Client: My target is a DUF2399 domain-containing protein from Thermoanaerobacterium, possibly just one domain of it: MYTIFEEYRLIDTLESYFDKKLTSLLDMLYKNDTDIYYSGDFDPEGLQIAQRLFKRYPDRFHFWRYDVEDYIKALSDKTLFESRLKMIDKIDTVQLKPLTDKMRLLRKTGYQELIVDDIIKDVLAII

My starting binder is a nanobody: DVQLVESGGGLVQPGGSLRLSCAASESISRMLQMAWYRQGPGEQRELVAVIYISGDTYYADSVKGRFTISRDNAKNMVYLLMSNLRPEDTAVYYCNRPPNYPWGQGTQVTVSS

Here is the predicted structure of the unmutated complex.
């Protein structure tokens, strides 16, 4: 699961959905100088989405509630076994390194749902 | 693009105080989070404090109770008030929107007797 916030709009999708239609929407927002904010699950798929968006939109894309302290708050009891840990070896974005380093150390996923109240509080402060 | 410029560093004795400033080139009122990081000699850059648009704050355990992050939306400024400084707080301090922007020059804080 991940949440994309673009200036007054939230796009909340299930973890497995990142398709051409969403990409086309984000490309249009980027062309119109819209800031794009991303928060998602703390797992290999969430990290891959974060990296893909950061590389595609380098000056208008921002991580939001997606740092080490957020991961610690969102910790689950779901273990990342070796095959899942190898998936995060594909994350080469230096800005994500503190998060991937901590995840390799703890070997656990985090769920965005566990910090959703923090996310909602931020959104309410904007609108 | 937003430009962030750090200032206010200097040499201070242990137990002393400093206030670091982060000047933004555009309005910070809608920025979801702003942060201070630091990098000591031979160390990796580490997160020090975060301020969220909601008003919530986060502090690293090593600075909790001694440092205060704040923001002034009217002046487009983010501050780090550092109190009861220790030699291990010696570092270059950086302001950023975590973790997305190129790092600035930072501001040097040196705590020494």
């Amino acid at each position: 699961m991940y949440t994309i916030f673009e200036e007054y709009r939230l796009i909340d999708t299930l973890e497995s959905y990142f398709d051409k239609k969403l990409t086309s929407l984000l490309d249009m927002l980027y062309k119109n100088d819209t800031d794009i904010y991303y928060s998602g699950d703390f797992d290999p798929e969430g990290l891959q989405i974060a990296q893909r968006l950061f590389k595609r939109y380098p000056d208008r894309f921002h991580f939001w509630r997606y740092d080490v302290e957020d991961y610690i708050k969102a910790l689950s009891d779901k273990t990342l076994f070796e095959s899942r840990l190898k998936m995060i070896d594909k994350i080469d974005t230096v800005q994500l390194k503190p998060l991937t380093d901590k995840m390799r150390l703890l070997r656990k996923t985090g769920y965005q749902e566990l910090i959703v109240d923090d996310i909602i509080k931020d959104v309410l402060a904007i609108i | 693009d937003v430009q962030l410029v750090e200032s206010g560093g200097g040499l201070v004795q242990p137990g002393g105080s400093l206030r670091l400033s982060c000047a933004a080139s555009e309005s910070i009122s809608r920025m979801l989070q702003m942060a201070w990081y630091r990098q000591g000699p031979g160390e990796q850059r580490e997160l020090v404090a975060v301020i969220y648009i909601s008003g919530d704050t986060y502090y690293a355990d090593s600075v909790k109770g001694r440092f205060t992050i704040s923001r002034d939306n009217a002046k487009n400024m983010v501050y780090l008030l550092m109190s009861n400084l220790r030699p291990e707080d010696t570092a270059v301090y950086y302001c950023n929107r975590p973790p997305n922007y190129p790092w600035g020059q930072g501001t040097q804080v040196t705590v020494s007797s």

Where do they meet?

Consultant: Numbering sequentially along each chain, rather than by an antibody scheme, the binder's CDR1 lies against a hydrophobic patch of target Tyr37, Trp64 and Ile126. CDR2 meets target Arg65 and the helix bearing Lys121 and Asp122, while CDR3 sits around target His62. Every structure and outcome here comes from a computer prediction, with nothing measured in a lab.

Client: Tell me what Met31 to Phe, Leu32 to Ile, Gln33 to Asn and Asp56 to Ser together do to affinity.

Consultant: They lower predicted affinity, so the starting design stays as the baseline. In CDR1, Met31 grazes target Tyr37, Leu32 rests on the hydrophobic patch, and Gln33 hydrogen-bonds to the target's Arg65 backbone. In CDR2, Asp56 forms salt bridges with target Arg65 and Lys121. The variant has no reliable placement. Serine lacks the charge and asparagine may fall short of the backbone, but the mutations can't be judged separately.

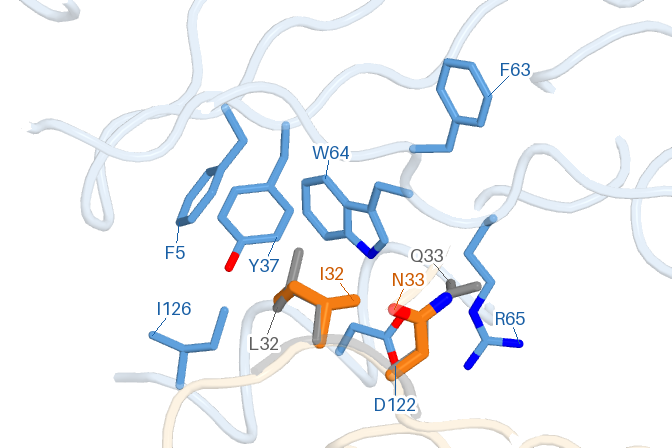
Leu32 to Ile and Gln33 to Asn near target Tyr37, Trp64 and Arg65, with old side chains gray, new ones orange and target residues blue. These views use one predicted model apiece and draw its polar contacts as dashes; the text goes by what most predictions agree on, which may be fewer bonds.

Client: Any binding benefit from Ser54 to Gly with Asn100 to Leu?

Consultant: None. The pair is a predicted liability. Ser54 in CDR2 hydrogen-bonds to target Arg65 and Asp122, and Asn100 in CDR3 to target His62 and the Phe61 backbone. Neither replacement can make side-chain hydrogen bonds, which may be why no convincing complex emerges.

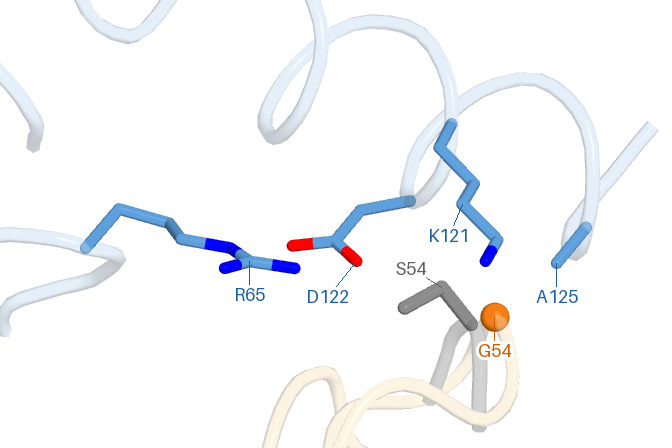
Ser54 to Gly beside target Arg65, Lys121 and Asp122.

Client: Does Ser54 to Trp with Tyr58 to Arg help or hurt?

Consultant: It hurts predicted binding, and the docking becomes uncertain. Ser54 fits closely against target Lys121 and Asp122, where tryptophan is probably too bulky. Tyr58, also in CDR2, leans on target Glu69. Arginine could in principle pair with that acid, but nothing shows it doing so.

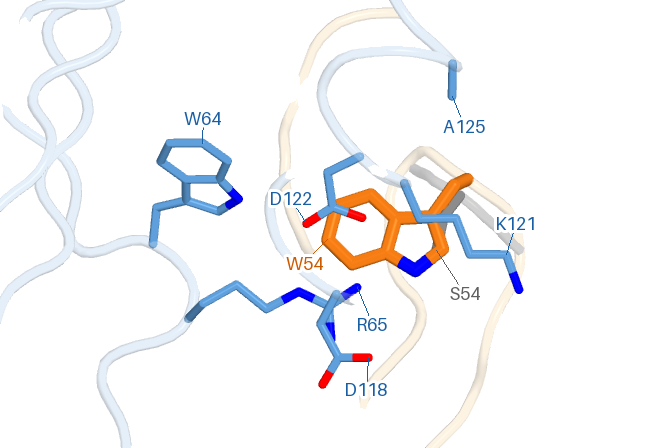
Ser54 to Trp, overlaid on the baseline pose, near target Arg65, Lys121 and Asp122.

Client: Rate Leu32 to Glu, Ile53 to Val, Ser54 to Ala and Pro98 to Ala as a combined modification.

Consultant: Harmful, most likely. In the baseline, CDR2's Ile53 lies against target Asp122, Ala125 and Ile126, while CDR3's Pro98 only skims the target. The variant gives no dependable structure, but I suspect the cost lies in bringing Glu32's charge to the hydrophobic patch and removing Ser54's hydroxyl.

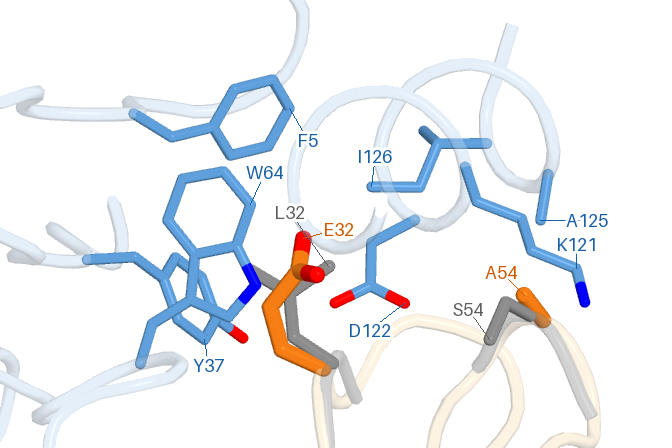
Leu32 to Glu and Ser54 to Ala, overlaid on the baseline pose, near target Tyr37, Trp64 and Asp122.

Client: Take Arg30 to Val, Leu32 to Lys, Arg97 to His and Tyr101 to Val. Would I regret ordering that?

Consultant: Probably; predicted binding gets worse. Arg30 in CDR1 hydrogen-bonds to target Tyr8. In CDR3, Arg97 bonds to target Tyr37 and His62, and Tyr101 rests against that histidine. The variant can't be placed with confidence. Its shorter side chains may miss those partners, and Lys32 again offers a charge to a hydrophobic surface.

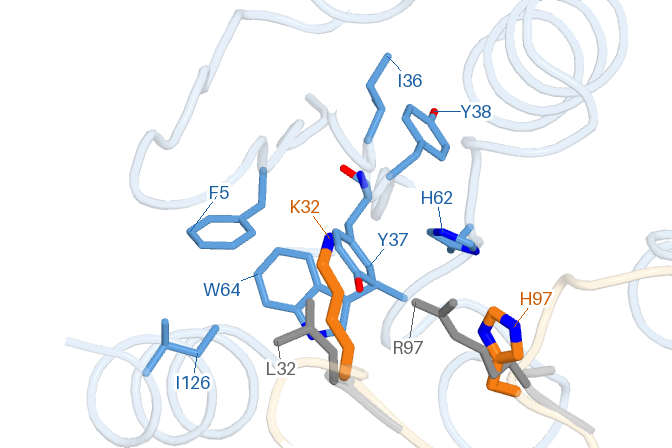
Leu32 to Lys and Arg97 to His, overlaid on the baseline pose, near target Tyr37, His62 and Trp64.

Client: Is the binder improved by Leu32 to Ile with Pro98 to Phe?

Consultant: It appears so in the prediction, and this becomes the baseline. Ile32 keeps leucine's contacts with the hydrophobic patch and also reaches target Asp122. Where Pro98 only brushes target Phe63 and Asp67, Phe98 settles against target Tyr37 and His62. Added packing plausibly explains the gain, though either mutation could supply it.

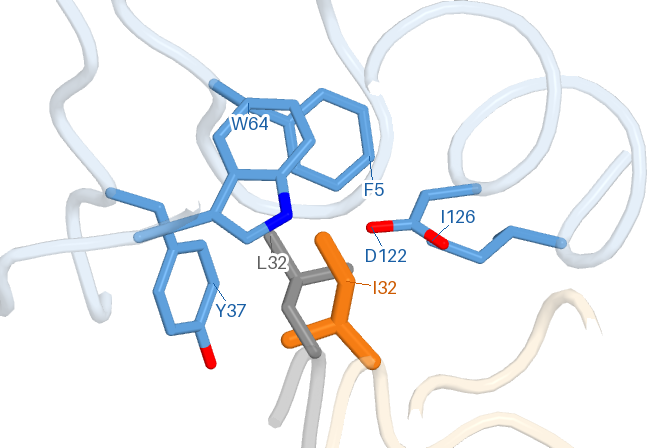
Leu32 to Ile among target Tyr37, Trp64, Asp122 and Ile126.

Client: Tell me what Tyr52 to Phe with Ile53 to Val does to affinity.

Consultant: It raises predicted affinity greatly, and both CDR2 mutations are carried forward. Tyr52 lies against target Arg65 and Asp122; Phe52 keeps both and adds Trp64. Val53 touches the same target helix residues as isoleucine. Shedding a hydroxyl and a methylene may let the loop sit more snugly, but such modest contact changes don't fully explain so large a gain.

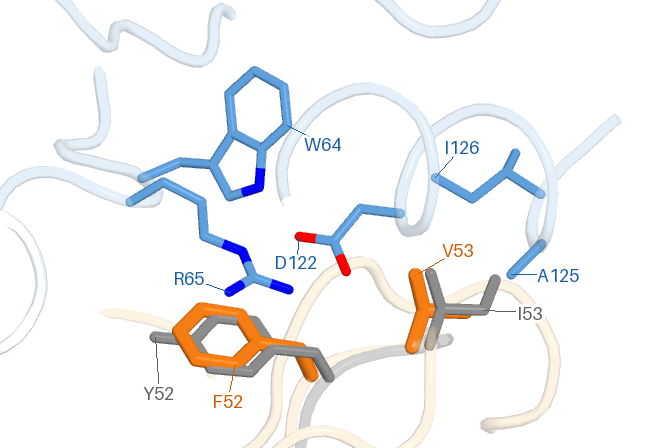
Tyr52 to Phe and Ile53 to Val near target Trp64, Arg65, Asp122 and Ile126.

Client: Any binding benefit from Ile32 to Tyr with Ser54 to Tyr?

Consultant: None. It's a severe predicted liability, with no credible bound arrangement. Ile32 nestles among target Phe5, Tyr37, Trp64 and Ile126, and Ser54 still bonds to target Arg65 and Asp122. Large rings probably crowd one or both spots.

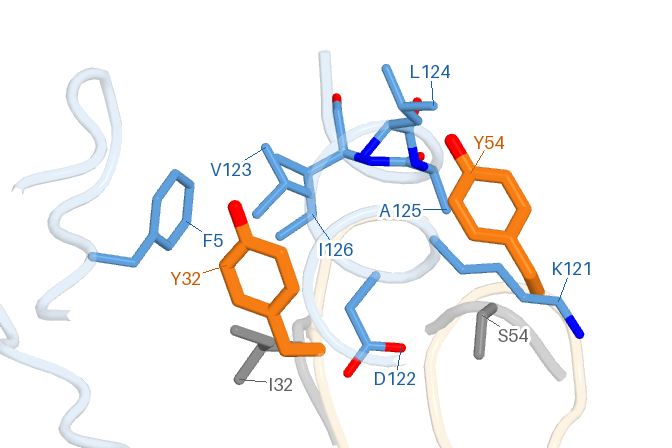
Ile32 to Tyr and Ser54 to Tyr, overlaid on the baseline pose, near target Phe5, Asp122 and Ile126.

Client: Does combining Arg30 to Gly, Ile32 to Leu, Phe98 to Pro and Pro99 to Ser help or hurt?

Consultant: It helps predicted binding and becomes the baseline, with positions 32 and 98 back to their starting residues. Leu32 covers the same patch as isoleucine. Gly30 gives up a hydrogen bond to the target's Ile126 backbone, Pro98 loses the aromatic packing, and Ser99 only brushes target Gln95, where proline rests more firmly.

Those losses don't explain a gain, but the binder also shifts. Its Gln33 gains hydrogen bonds to target Asp67 and the Arg65 backbone, and its Asp56 presses against target Lys121, although its Asn100 loses some backbone bonds. The benefit may lie in the new seating.

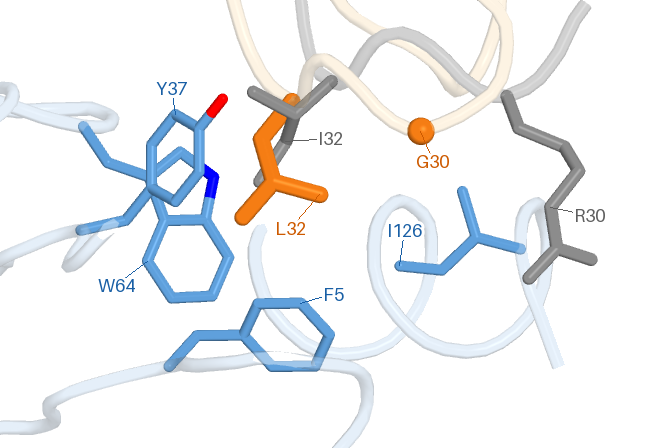
Ile32 to Leu and Arg30 to Gly near target Phe5, Tyr37, Trp64 and Ile126.

Client: Rate Ser99 to Gly on its own.

Consultant: Beneficial, most likely, and it joins the baseline. Both residues make only glancing contact around target Phe54, Phe61 and His62. Nearby, binder Arg97 gains a hydrogen bond to target His62 and no longer sits close to the like-charged target Arg60. Binder Asn100 gains a bond to the target backbone at Tyr57 while losing one at Pro58. Glycine's flexibility may let CDR3 position these neighbors better.

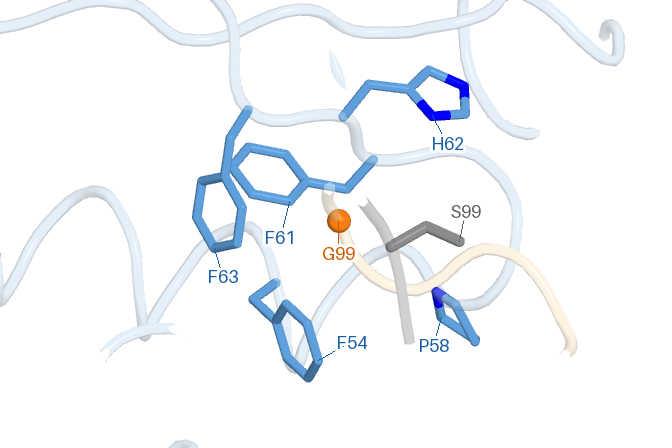
Ser99 to Gly near target Phe54, Phe61 and His62.

Client: Is Gly99 to Ala with Tyr101 to Arg something I'd regret ordering?

Consultant: Probably; modelled binding worsens. Ala99 now touches target Asp59, and Arg101 trades tyrosine's packing against target His62 for a salt bridge to Asp59. Meanwhile, binder Pro98 and Asn100 lose hydrogen bonds to the target backbone at Phe63 and Tyr57, respectively. The new charge pair seemingly can't repay the disturbance to the loop.

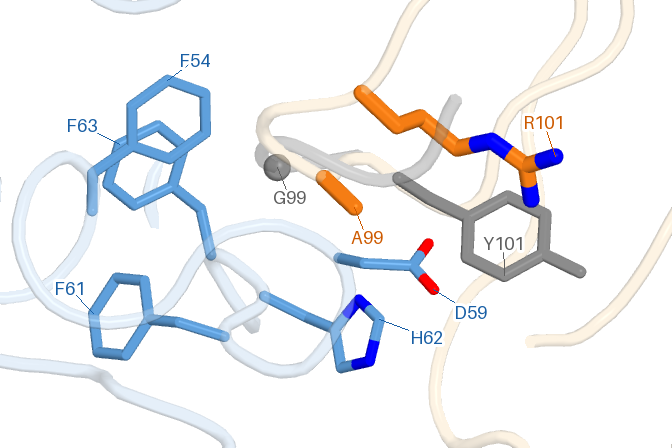
Gly99 to Ala and Tyr101 to Arg near target Asp59, His62 and Phe63.

Client: Is the binder improved by Phe52 to Tyr with Pro102 to Leu?

Consultant: It appears not; predicted binding worsens sharply. Tyr52 still lies against target Arg65, but Leu102 in CDR3 loses proline's contact with target Asp59 and finds no lasting partner. Hydrogen bonds from binder Ser54 to target Arg65 and binder Arg97 to target Tyr37 also vanish. The restored hydroxyl, the loss of proline's rigidity, or both could be responsible.

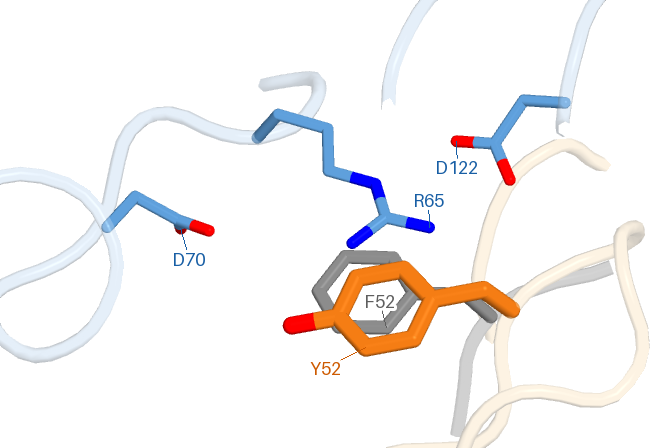
Phe52 to Tyr beside target Arg65, Asp70 and Asp122.

Client: Tell me what Gln33 to Val, Phe52 to Asp, Asp56 to Glu and Pro102 to His do to affinity.

Consultant: They lower expected affinity steeply, leaving no trustworthy complex to inspect. Valine can't reproduce Gln33's bond to the target's Arg65 backbone, and aspartate removes the ring lying against that arginine. Glu56 keeps its charge but may overreach the salt bridges, while His102 may loosen CDR3 beside target Asp59. Any of these could contribute.

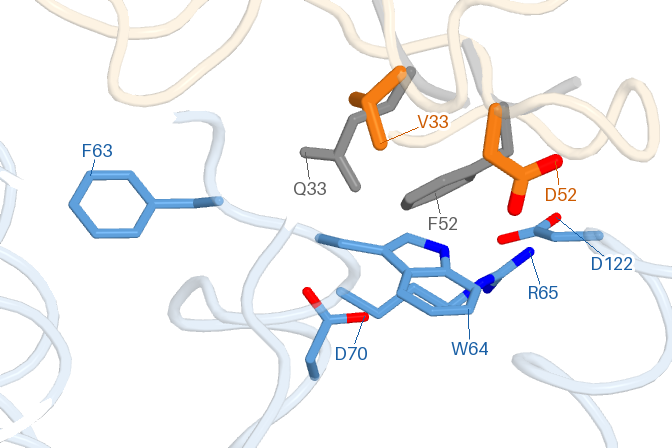
Gln33 to Val and Phe52 to Asp, overlaid on the baseline pose, near target Trp64, Arg65 and Asp122.

Client: Any binding benefit from Gly30 to Phe?

Consultant: No predicted benefit, no harm, so the baseline keeps glycine. Gly30 hardly meets target Tyr37 and Ile126, whereas Phe30 rests on Ile126 and hydrogen-bonds to Tyr37 through its own backbone. Extra contact at this CDR1 position seems to count for little.

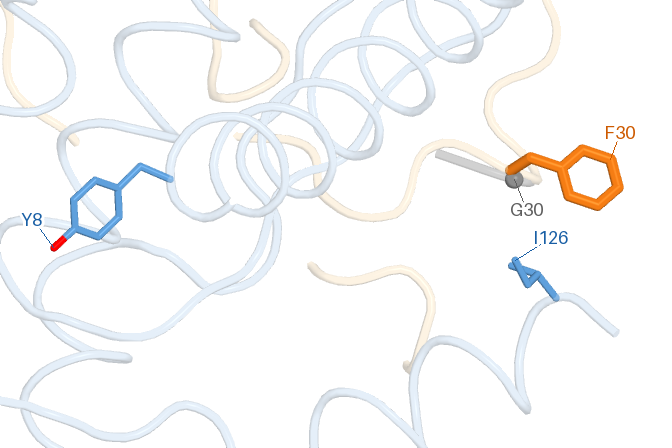
Gly30 to Phe near target Tyr8 and Ile126.

Client: Does Ser54 to Arg with Asn100 to Trp help or hurt?

Consultant: It hurts predicted binding badly, and the binder finds no clear placement. In this baseline, Asn100 hydrogen-bonds to the target backbone at Phe54, Tyr57, Asp59, Arg60 and Phe61. A small amide suits that loop because it both donates and accepts hydrogen bonds, which tryptophan is unlikely to mimic. Binder Arg54 also brings bulk and positive charge toward target Arg65 and Lys121, so both changes are suspect.

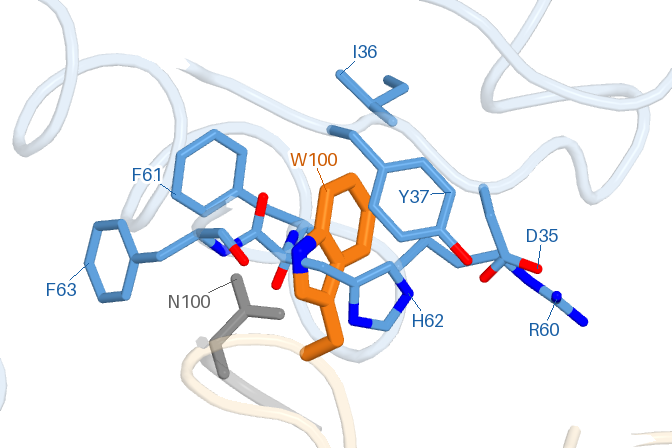
Asn100 to Trp, overlaid on the baseline pose, near target Arg60, Phe61 and His62.

Client: Rate Gly99 to Arg with Tyr101 to Leu.

Consultant: Very harmful, most likely. Gly99's light touches and Tyr101's packing against target His62 disappear, and neither replacement holds a consistent contact. The binder shifts, and its Asn100 loses bonds to the target backbone at Phe54, Tyr57 and Asp59. That suggests the flanking residues help keep Asn100 in place.

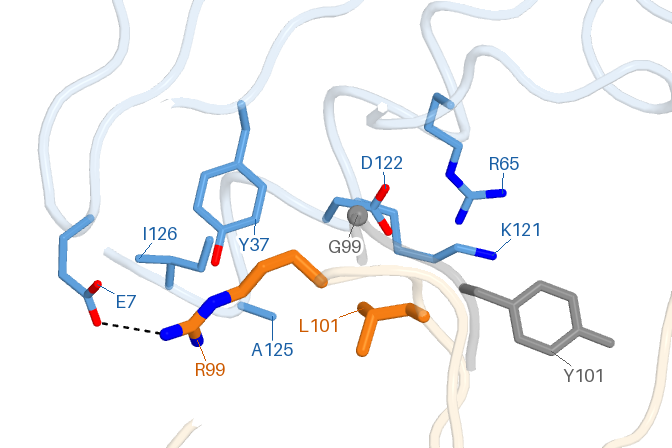
Gly99 to Arg and Tyr101 to Leu, with the old binder overlaid on the new pose and target Tyr37, Arg65 and Asp122 drawn.

Client: Take Phe52 to Met, Val53 to Ile, Arg97 to Ile and Pro98 to Ser. Would I regret that order?

Consultant: Probably; computed binding gets much worse. Met52 and Ile53 keep their predecessors' target partners. Ile97 still touches target His62 but forfeits arginine's salt bridge to Asp35 and hydrogen bonds to Tyr37 and His62. Ser98 lies against target Phe63 without proline's backbone bond to it. Lost polar contacts in CDR3 are a plausible cause, though no mutation is isolated.

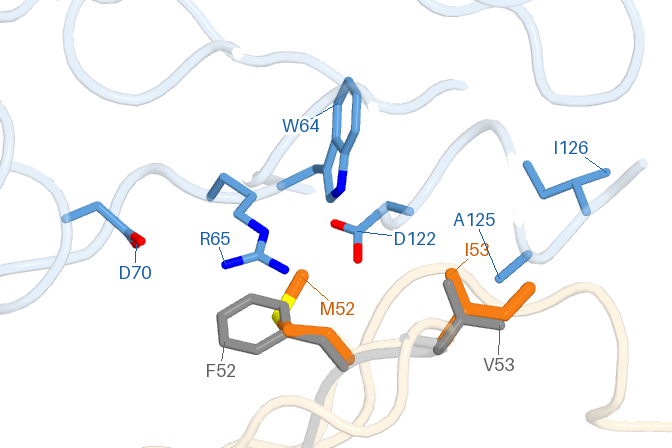
Phe52 to Met and Val53 to Ile near target Arg65, Asp122, Ala125 and Ile126.

Client: Is the binder improved by Gln33 to Leu with Gly99 to Ser?

Consultant: It appears not; predicted binding falls a long way, and the docking is unresolved. Gln33 lies against target Trp64 and bonds to the Arg65 backbone, a bond leucine's side chain can't make. Ser99 undoes an earlier gain, but the former baseline with Ser99 and Gln33 does dock, which points to Leu33 for the further damage.

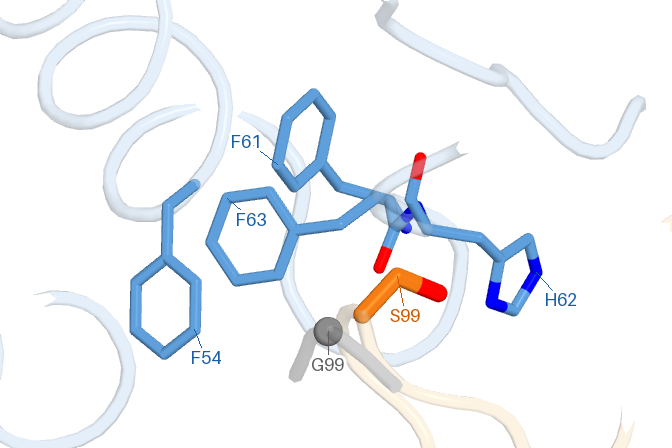
Gly99 to Ser, overlaid on the baseline pose, near target Phe54, Phe61 and His62.

Client: Which design comes out best overall?

Consultant: The one carrying Arg30 to Gly, Tyr52 to Phe, Ile53 to Val and Pro99 to Gly. Its interface is confidently modelled, and it is predicted to bind far better than the start: DVQLVESGGGLVQPGGSLRLSCAASESISGMLQMAWYRQGPGEQRELVAVIFVSGDTYYADSVKGRFTISRDNAKNMVYLLMSNLRPEDTAVYYCNRPGNYPWGQGTQVTVSS

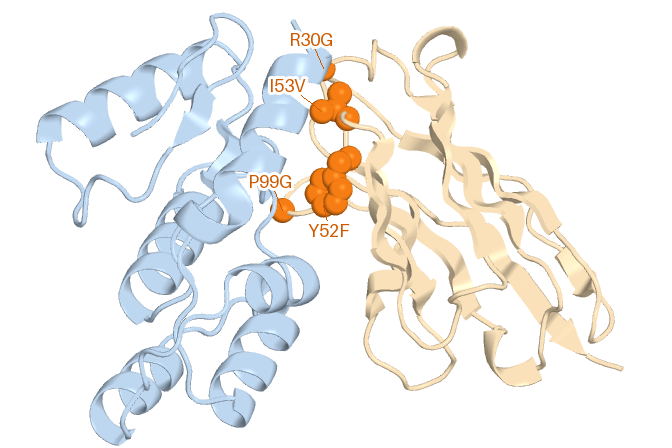
The whole final complex, with the target pale blue, the binder pale orange and side chains that differ from the start as orange spheres.

Client: So what does this target want from a binder?

Consultant: In CDR1, the predictions favor leucine or isoleucine at 32 for the hydrophobic patch, and Gln33 for the target's Arg65 backbone. In CDR2, they favor Phe52 against target Arg65, compact Val53 on the helix, small polar Ser54 bonding to target Arg65 and Asp122, and acidic Asp56 pairing with target Arg65 and Lys121.

In CDR3, they favor Arg97 reaching target Asp35, Tyr37 and His62, flexible Gly99, Asn100's amide against the target backbone, Tyr101 on target His62 and Pro102 by target Asp59.

They disfavor charge or a large ring at binder position 32, and replacing Gln33, Ser54, Arg97, Asn100 or Tyr101. Most of that evidence comes from combined mutations, so it is firmer for the overall pattern than for any single residue.